A minibinder against a clostridial SWIM-type domain protein

The starting design was a helical minibinder of 94 residues, modelled lying across strands and helices of a SWIM-type domain-containing protein from Clostridium.

Target sequence: MKYDDFPYYLKYNNEEIQCHVFRWDNTLRAKCKYKNTLVECTCSYRKYLKDMSIIETMIKRHLKTIDEKGEEFYQHYKLKELMEILKS

Starting design: MSKKEKLKLADIIEKNLKLVEKSKNPKDRAIYYARIINAYSKLEPSEEAEEVLGIVLTGLINGDEDYEDPAELGGKFVKKNRKKILKILKKVKQ

In silico complex, binder last:
Amino acid sequence: MKYDDFPYYLKYNNEEIQCHVFRWDNTLRAKCKYKNTLVECTCSYRKYLKDMSIIETMIKRHLKTIDEKGEEFYQHYKLKELMEILKS
Amino acid sequence: MSKKEKLKLADIIEKNLKLVEKSKNPKDRAIYYARIINAYSKLEPSEEAEEVLGIVLTGLINGDEDYEDPAELGGKFVKKNRKKILKILKKVKQ
Repeated sequence: MKYDDFPYYLKYNNEEIQCHVFRWDNTLRAKCKYKNTLVECTCSYRKYLKDMSIIETMIKRHLKTIDEKGEEFYQHYKLKELMEILKS
Repeated sequence: MSKKEKLKLADIIEKNLKLVEKSKNPKDRAIYYARIINAYSKLEPSEEAEEVLGIVLTGLINGDEDYEDPAELGGKFVKKNRKKILKILKKVKQ
């Protein structure tokens, strides 16, 4: 499976946020540190090629959630979703 | 790791292999594959398994709601490693 790892710079609320983006098959995965929270999200590589703004839009949604609801809420939501998926 | 815990992981793998065979829903298939890969990675750790699991889970939780891509990735991993997965299931039950 092939990797590409590149920096991606995003402007958000007069800040420049450095993200790292890599590709695995048709998946792009972005990792950004915002405040004290690691934000991770994915999108389709094929969709990204058609509209490069899709990754920025997705990252900003997560940053906005952190700003509006707080880091603790954001992390708890992720853990709850993870536990539901992996329940045994 | 205890034999009892290994048997639980093997049961998770077997149940979700059956579930994914019956399912056509991309989100559900991605979930079933994530469960298989998570359990398998605890029995047979590898960097590839952990990275693929991370990508599939991120696609389910923080993705673009196009679940066919995480399902395809999970499926490719399980297909690639099918012999190893079946071998470890037999070993655990010995």

The binder's third helix ran from the target's Trp24 to a nonpolar patch formed by target residues Leu82, Ile85 and Leu86. Its second helix also met that patch, its fourth lay near Trp24, and the loop after the third followed the target strand around Thr42. All structures and binding changes described here were computational predictions, not measurements. Each round made substitutions in the best binder so far, called the baseline.

Round 1 tried N38D/L60R/N62L. Asn38 had touched the target's Leu86 and Leu60 its Ile85, while Asn62 hydrogen-bonded to the target backbone at Glu40 and Thr42. Against the baseline, the variant was predicted to bind far more weakly. It could not be placed reliably, perhaps because two new charges faced a nonpolar patch.

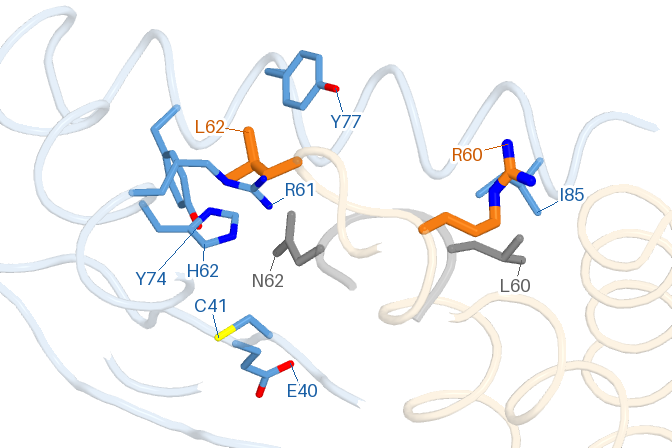
N62L and L60R overlaid on the earlier pose, with old side chains gray, new ones orange, and target residues including Glu40, His62 and Ile85 blue. In every panel, a dashed line is a polar contact in that particular model; the discussion ignores those that don't recur across predictions.

Round 2 introduced I55Q/D66Q/K76N. Ile55 had rested on the target's Trp24, Thr27 and Arg29, and Asp66 and Lys76 had formed salt bridges with its Lys47 and Asp25, respectively. The computed verdict was greatly reduced binding. No dependable pose emerged, and the loss of nonpolar packing, charge pairing or both may have been responsible.

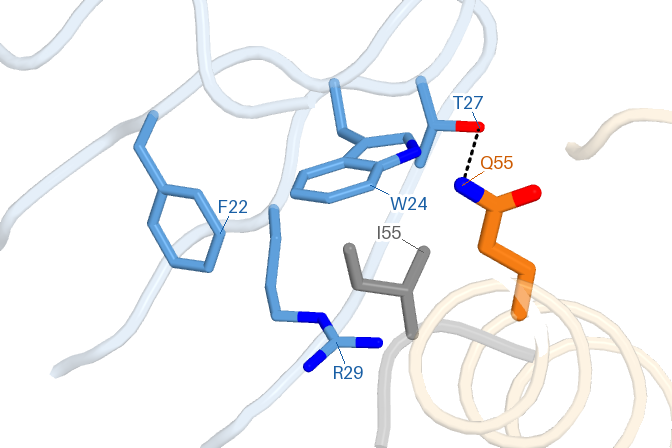
I55Q with target residues Phe22, Trp24, Thr27 and Arg29.

Round 3 modelled E48R alone, at a glutamate that lay against the target's Trp24. It appeared to impair predicted binding severely. The arginine's contacts could not be established, though the charge reversal may have been unfavorable near a target surface bearing several basic residues.

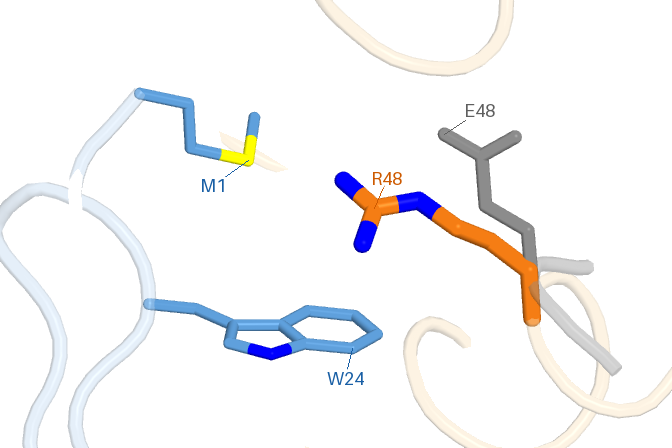
E48R with target residues Met1 and Trp24.

In round 4, L73F replaced a fourth-helix leucine that also touched the target's Trp24. The variant was expected to bind much more weakly than the baseline. Its placement was uncertain, but a plausible reading is that the larger, rigid ring did not fit beside the tryptophan.

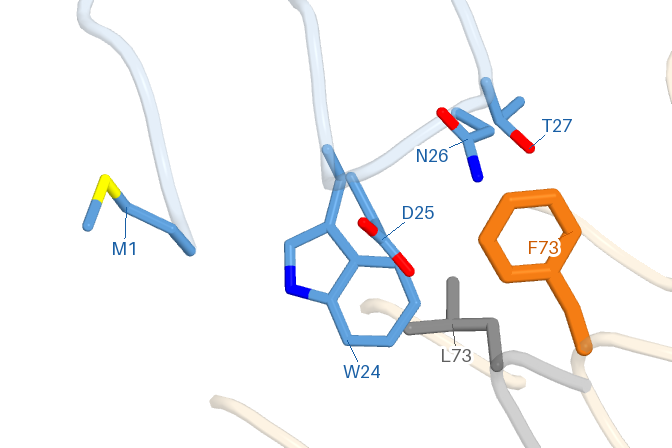
L73F with target residues including Trp24, Asp25 and Thr27.

Round 5 combined R35L/V52N/G59H. Arg35 had hydrogen-bonded to the backbone of the target's Ile85 and touched its Leu86, Val52 had met its Trp24, and Gly59 had grazed its Thr42. The prediction was a large loss of binding. The complex had no well-defined arrangement, leaving a lost hydrogen bond, added polarity and crowding all as possible causes.

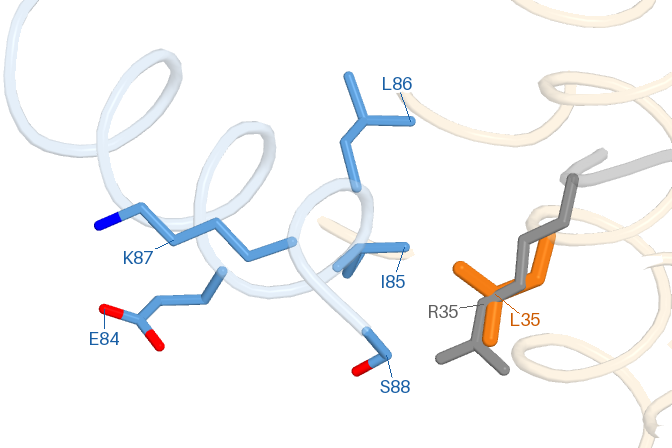
R35L with target residues Glu84 through Ser88.

Round 6 examined L57I/N62Q/D64S. Leu57 had sat against the target's Leu82 and Leu86, while Asn62 and Asp64 hydrogen-bonded along its strand from Glu40 to Ser44. In the model, these substitutions badly impaired binding. No trustworthy pose remained, suggesting that even modest changes of branching, length or charge could upset this region.

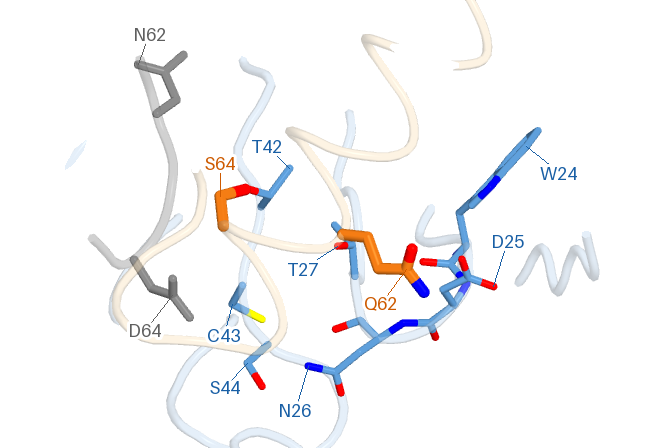
N62Q and D64S overlaid on the earlier pose, with target residues including Thr42, Cys43 and Ser44.

Round 7 tried E50Q/I55Y/N62D. Glu50 had no persistent partner, Ile55 lay on the target's Trp24, Thr27 and Arg29, and Asn62 met its Glu40, Cys41, Thr42 and His62. Compared with the baseline, this variant was predicted to bind far more tightly, and it became the new baseline.

Tyr55 kept the isoleucine's partners and also reached the target's Arg23. Asp62 left Glu40 and Cys41 but retained the backbone hydrogen bond to Thr42 and formed a salt bridge with the target's Lys78. Elsewhere, binder Asp64 gained a salt bridge to target Lys47, while binder Asp69 lost one to target Arg46. Broader aromatic packing and better charge pairing probably helped, although no single substitution could be credited.

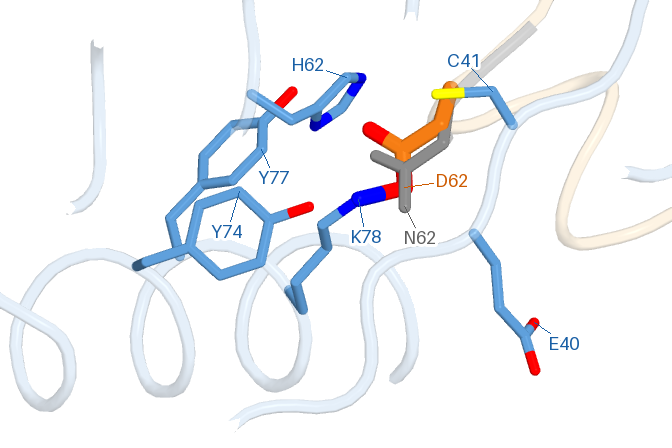
N62D with target residues including Glu40, His62 and Lys78.

Round 8 introduced G54D/G63I/D64F. Gly54 had brushed the target's Arg29, and Gly63 its Thr42 and Met58. Asp64 had hydrogen-bonded to its Thr42 and Ser44 and paired with its Lys47. The computed verdict was sharply reduced binding. No reliable structure resulted, but two bulky groups may have kept the loop from lying along the strand.

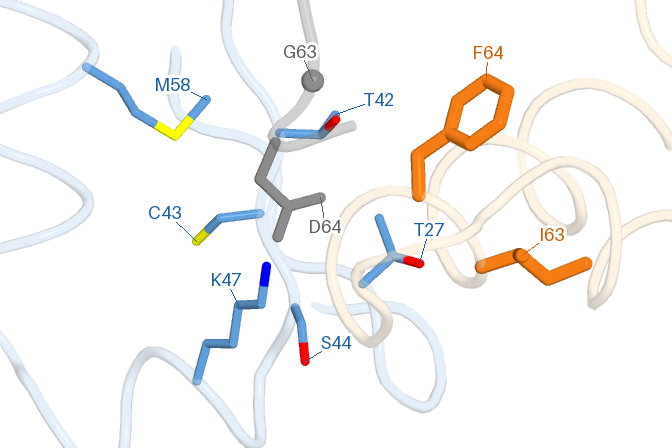
D64F and G63I overlaid on the earlier pose, with target residues including Thr42, Lys47 and Met58.

Round 9 modelled D64K, reversing the charge that faced the target's Lys47 and Ser44. It appeared to impair predicted binding. Lys64 found no lasting partner, and binder Asp62 lost its backbone bond to target Thr42 and its packing against target Lys78. A lysine cannot replace a carboxylate as a hydrogen-bond acceptor and would repel Lys47, which probably loosened the loop.

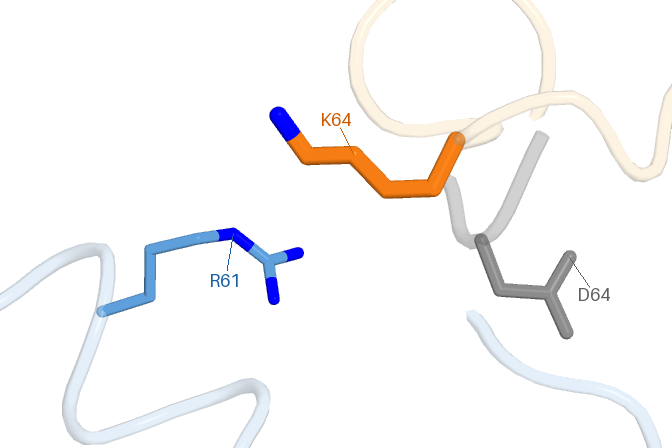
D64K with target residue Arg61, the earlier binder overlaid on the new pose.

Round 10 combined I31V/G59F/D62F. Ile31 had touched the target's Ile85, Gly59 had skimmed its Thr42, and Asp62 had engaged its Thr42, His62 and Lys78. Relative to the baseline, modelled binding was far weaker. Val31 and Phe59 made only marginal contact. Phe62 lay among the target's His62, Tyr74, Tyr77 and Lys78, but the salt bridge was gone, as were the backbone bonds from binder positions 62 and 64 to Thr42. The new aromatic packing apparently could not compensate.

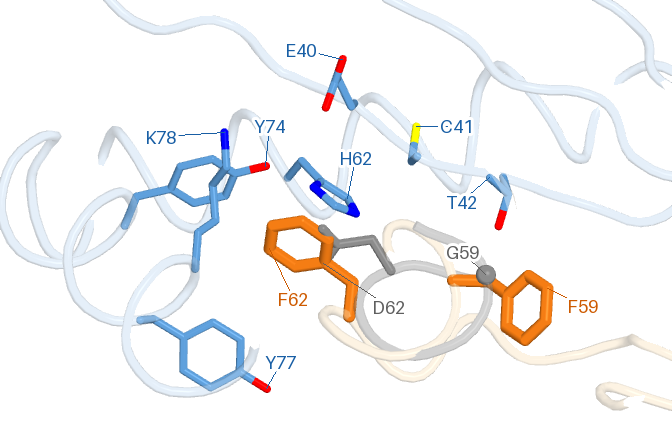
D62F and G59F with target residues including Thr42, His62, Tyr74, Tyr77 and Lys78.

In round 11, P70V replaced a fourth-helix proline that had no consistent contact with the target. The predicted verdict was improved binding, and the substitution joined the baseline. Val70 only grazed the target's Thr27, but binder Asp69 and Leu73 gained packing against target Asn26 and Asp25, respectively, while binder Glu48 left Trp24. The benefit was probably indirect: removing proline's backbone constraint may have let the helix settle against the target.

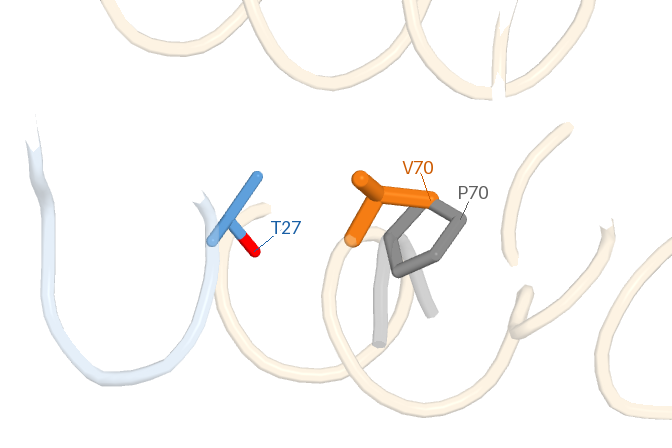
P70V with target residue Thr27.

Round 12 examined K76M, at the lysine paired with the target's Asp25. It appeared to leave computed binding about the same and was not kept. Met76 lightly brushed the target's Trp24 and Asp25, and binder Asp64 gained packing against target Lys47. The lost salt bridge may have been worth little, as is common for ion pairs exposed to water.

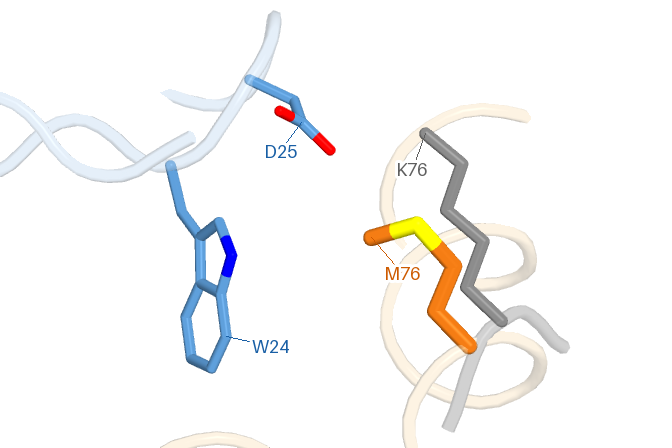
K76M with target residues Trp24 and Asp25.

Round 13 tried I31K, at a second-helix isoleucine resting on the target's Ile85. Variant and baseline were predicted to bind about equally, so the baseline stood. Lys31 scarcely reached Ile85, which suggested that this contact was peripheral.

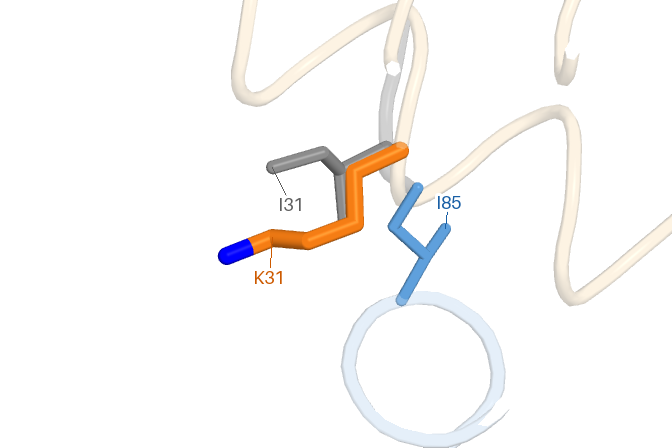
I31K with target residue Ile85.

Round 14 introduced I12V/Y55I/L73A. Ile12 had no stable contact in this baseline, Tyr55 covered the target's Trp24, Thr27 and Arg29, and Leu73 met its Trp24 and Asp25. The model's verdict was reduced binding. Val12 touched the target's Ser88, but Ile55 did not reach Arg29, Ala73 made only glancing contacts, and binder Asp62 lost its backbone bond to target Thr42. Thinner packing around Trp24 was a likely cause, though the substitutions were not separated.

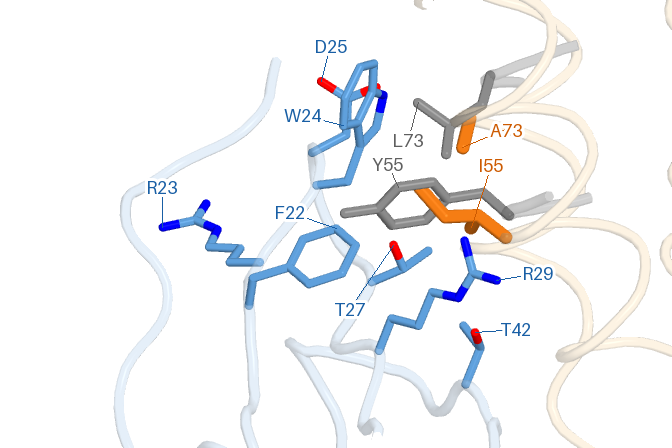
Y55I and L73A with target residues including Trp24, Asp25, Thr27 and Arg29.

Round 15 modelled L57Y/L60R/D66E. Leu57 had contacted the target's Leu82 and Leu86, Leu60 its Ile85, and Asp66 its Lys47. The combination appeared to impair predicted binding greatly. The binder shifted: Tyr57 hydrogen-bonded to the backbone of target Lys78, Arg60 met target Glu81, and Glu66 no longer paired with Lys47. Binder Arg35 and Asn38 both came off Leu86. Larger, more polar side chains may have displaced the binder on the nonpolar patch.

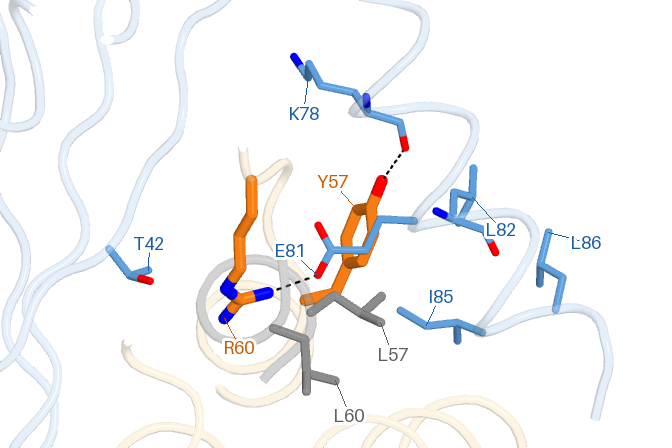
L57Y and L60R with target residues including Lys78, Glu81, Leu82 and Ile85.

Round 16 combined N38D/L60F/G63D. Asn38 had lain against the target's Leu86 and Leu60 against its Ile85, while Gly63 just reached its Thr42 and Met58. The variant was expected to bind far more weakly than the baseline. Asp38 and Phe60 kept the same partners and Asp63 paired with target Lys47, but binder Thr58 lost target Glu40 and binder Ile61 lost Ile85. These contacts did not clearly explain so large a decline, though a charge beside Leu86 or strain from replacing the loop glycine may have contributed.

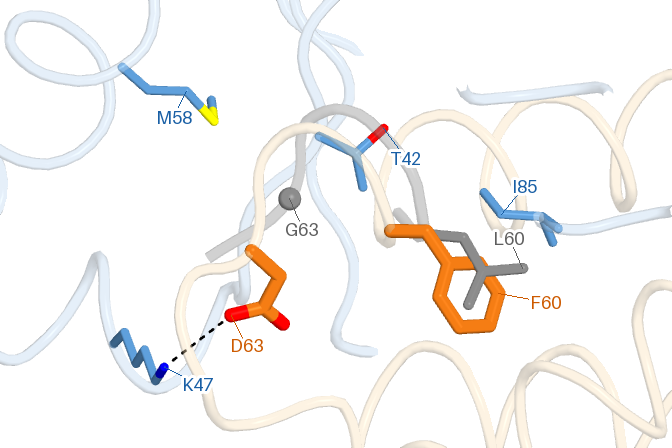
L60F and G63D with target residues Thr42, Lys47, Met58 and Ile85.

The best design overall came from round 11. It carried E50Q/I55Y/N62D/P70V and was predicted, with a confidently modelled interface, to bind far better than the start.

Final design: MSKKEKLKLADIIEKNLKLVEKSKNPKDRAIYYARIINAYSKLEPSEEAQEVLGYVLTGLIDGDEDYEDVAELGGKFVKKNRKKILKILKKVKQ

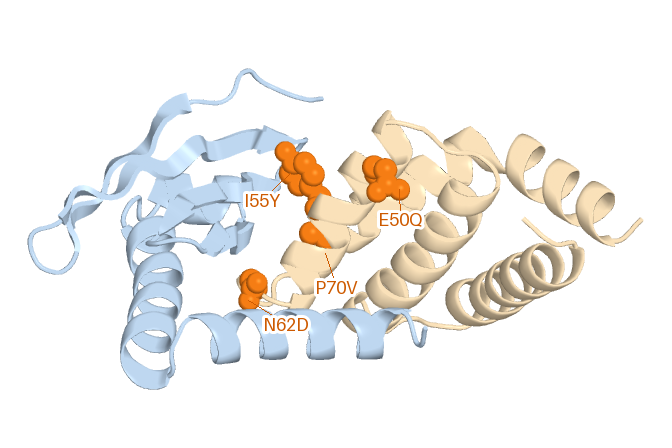
The whole final complex, with the target pale blue, the binder pale orange and the side chains that differ from the start as orange spheres.

The predictions favored a binder that held three parts of this target. Around the target's Trp24, they favored close nonpolar packing from Val52, Tyr55 and Leu73, with valine in place of proline at binder position 70. Along the target's Thr42 strand, they favored Thr58 followed by an acidic loop, in which Asp62 and Asp64 made backbone hydrogen bonds, Asp62 paired with target Lys78, and Asp64 and Asp66 paired with target Lys47. On the target's Leu82, Ile85 and Leu86, they favored the aliphatic Leu57, Leu60 and Ile61, supported by Arg35 and Asn38. Binder positions 31 and 76 each tolerated a quite different side chain.

The clearest things to avoid, each predicted to harm binding on its own, were lysine at binder position 64 and, in the starting design, arginine at 48 and phenylalanine at 73. On the less specific evidence of combined substitutions, the predictions also favored keeping binder glycines 54, 59 and 63, and keeping new charges and rings out of positions 38, 57 and 60.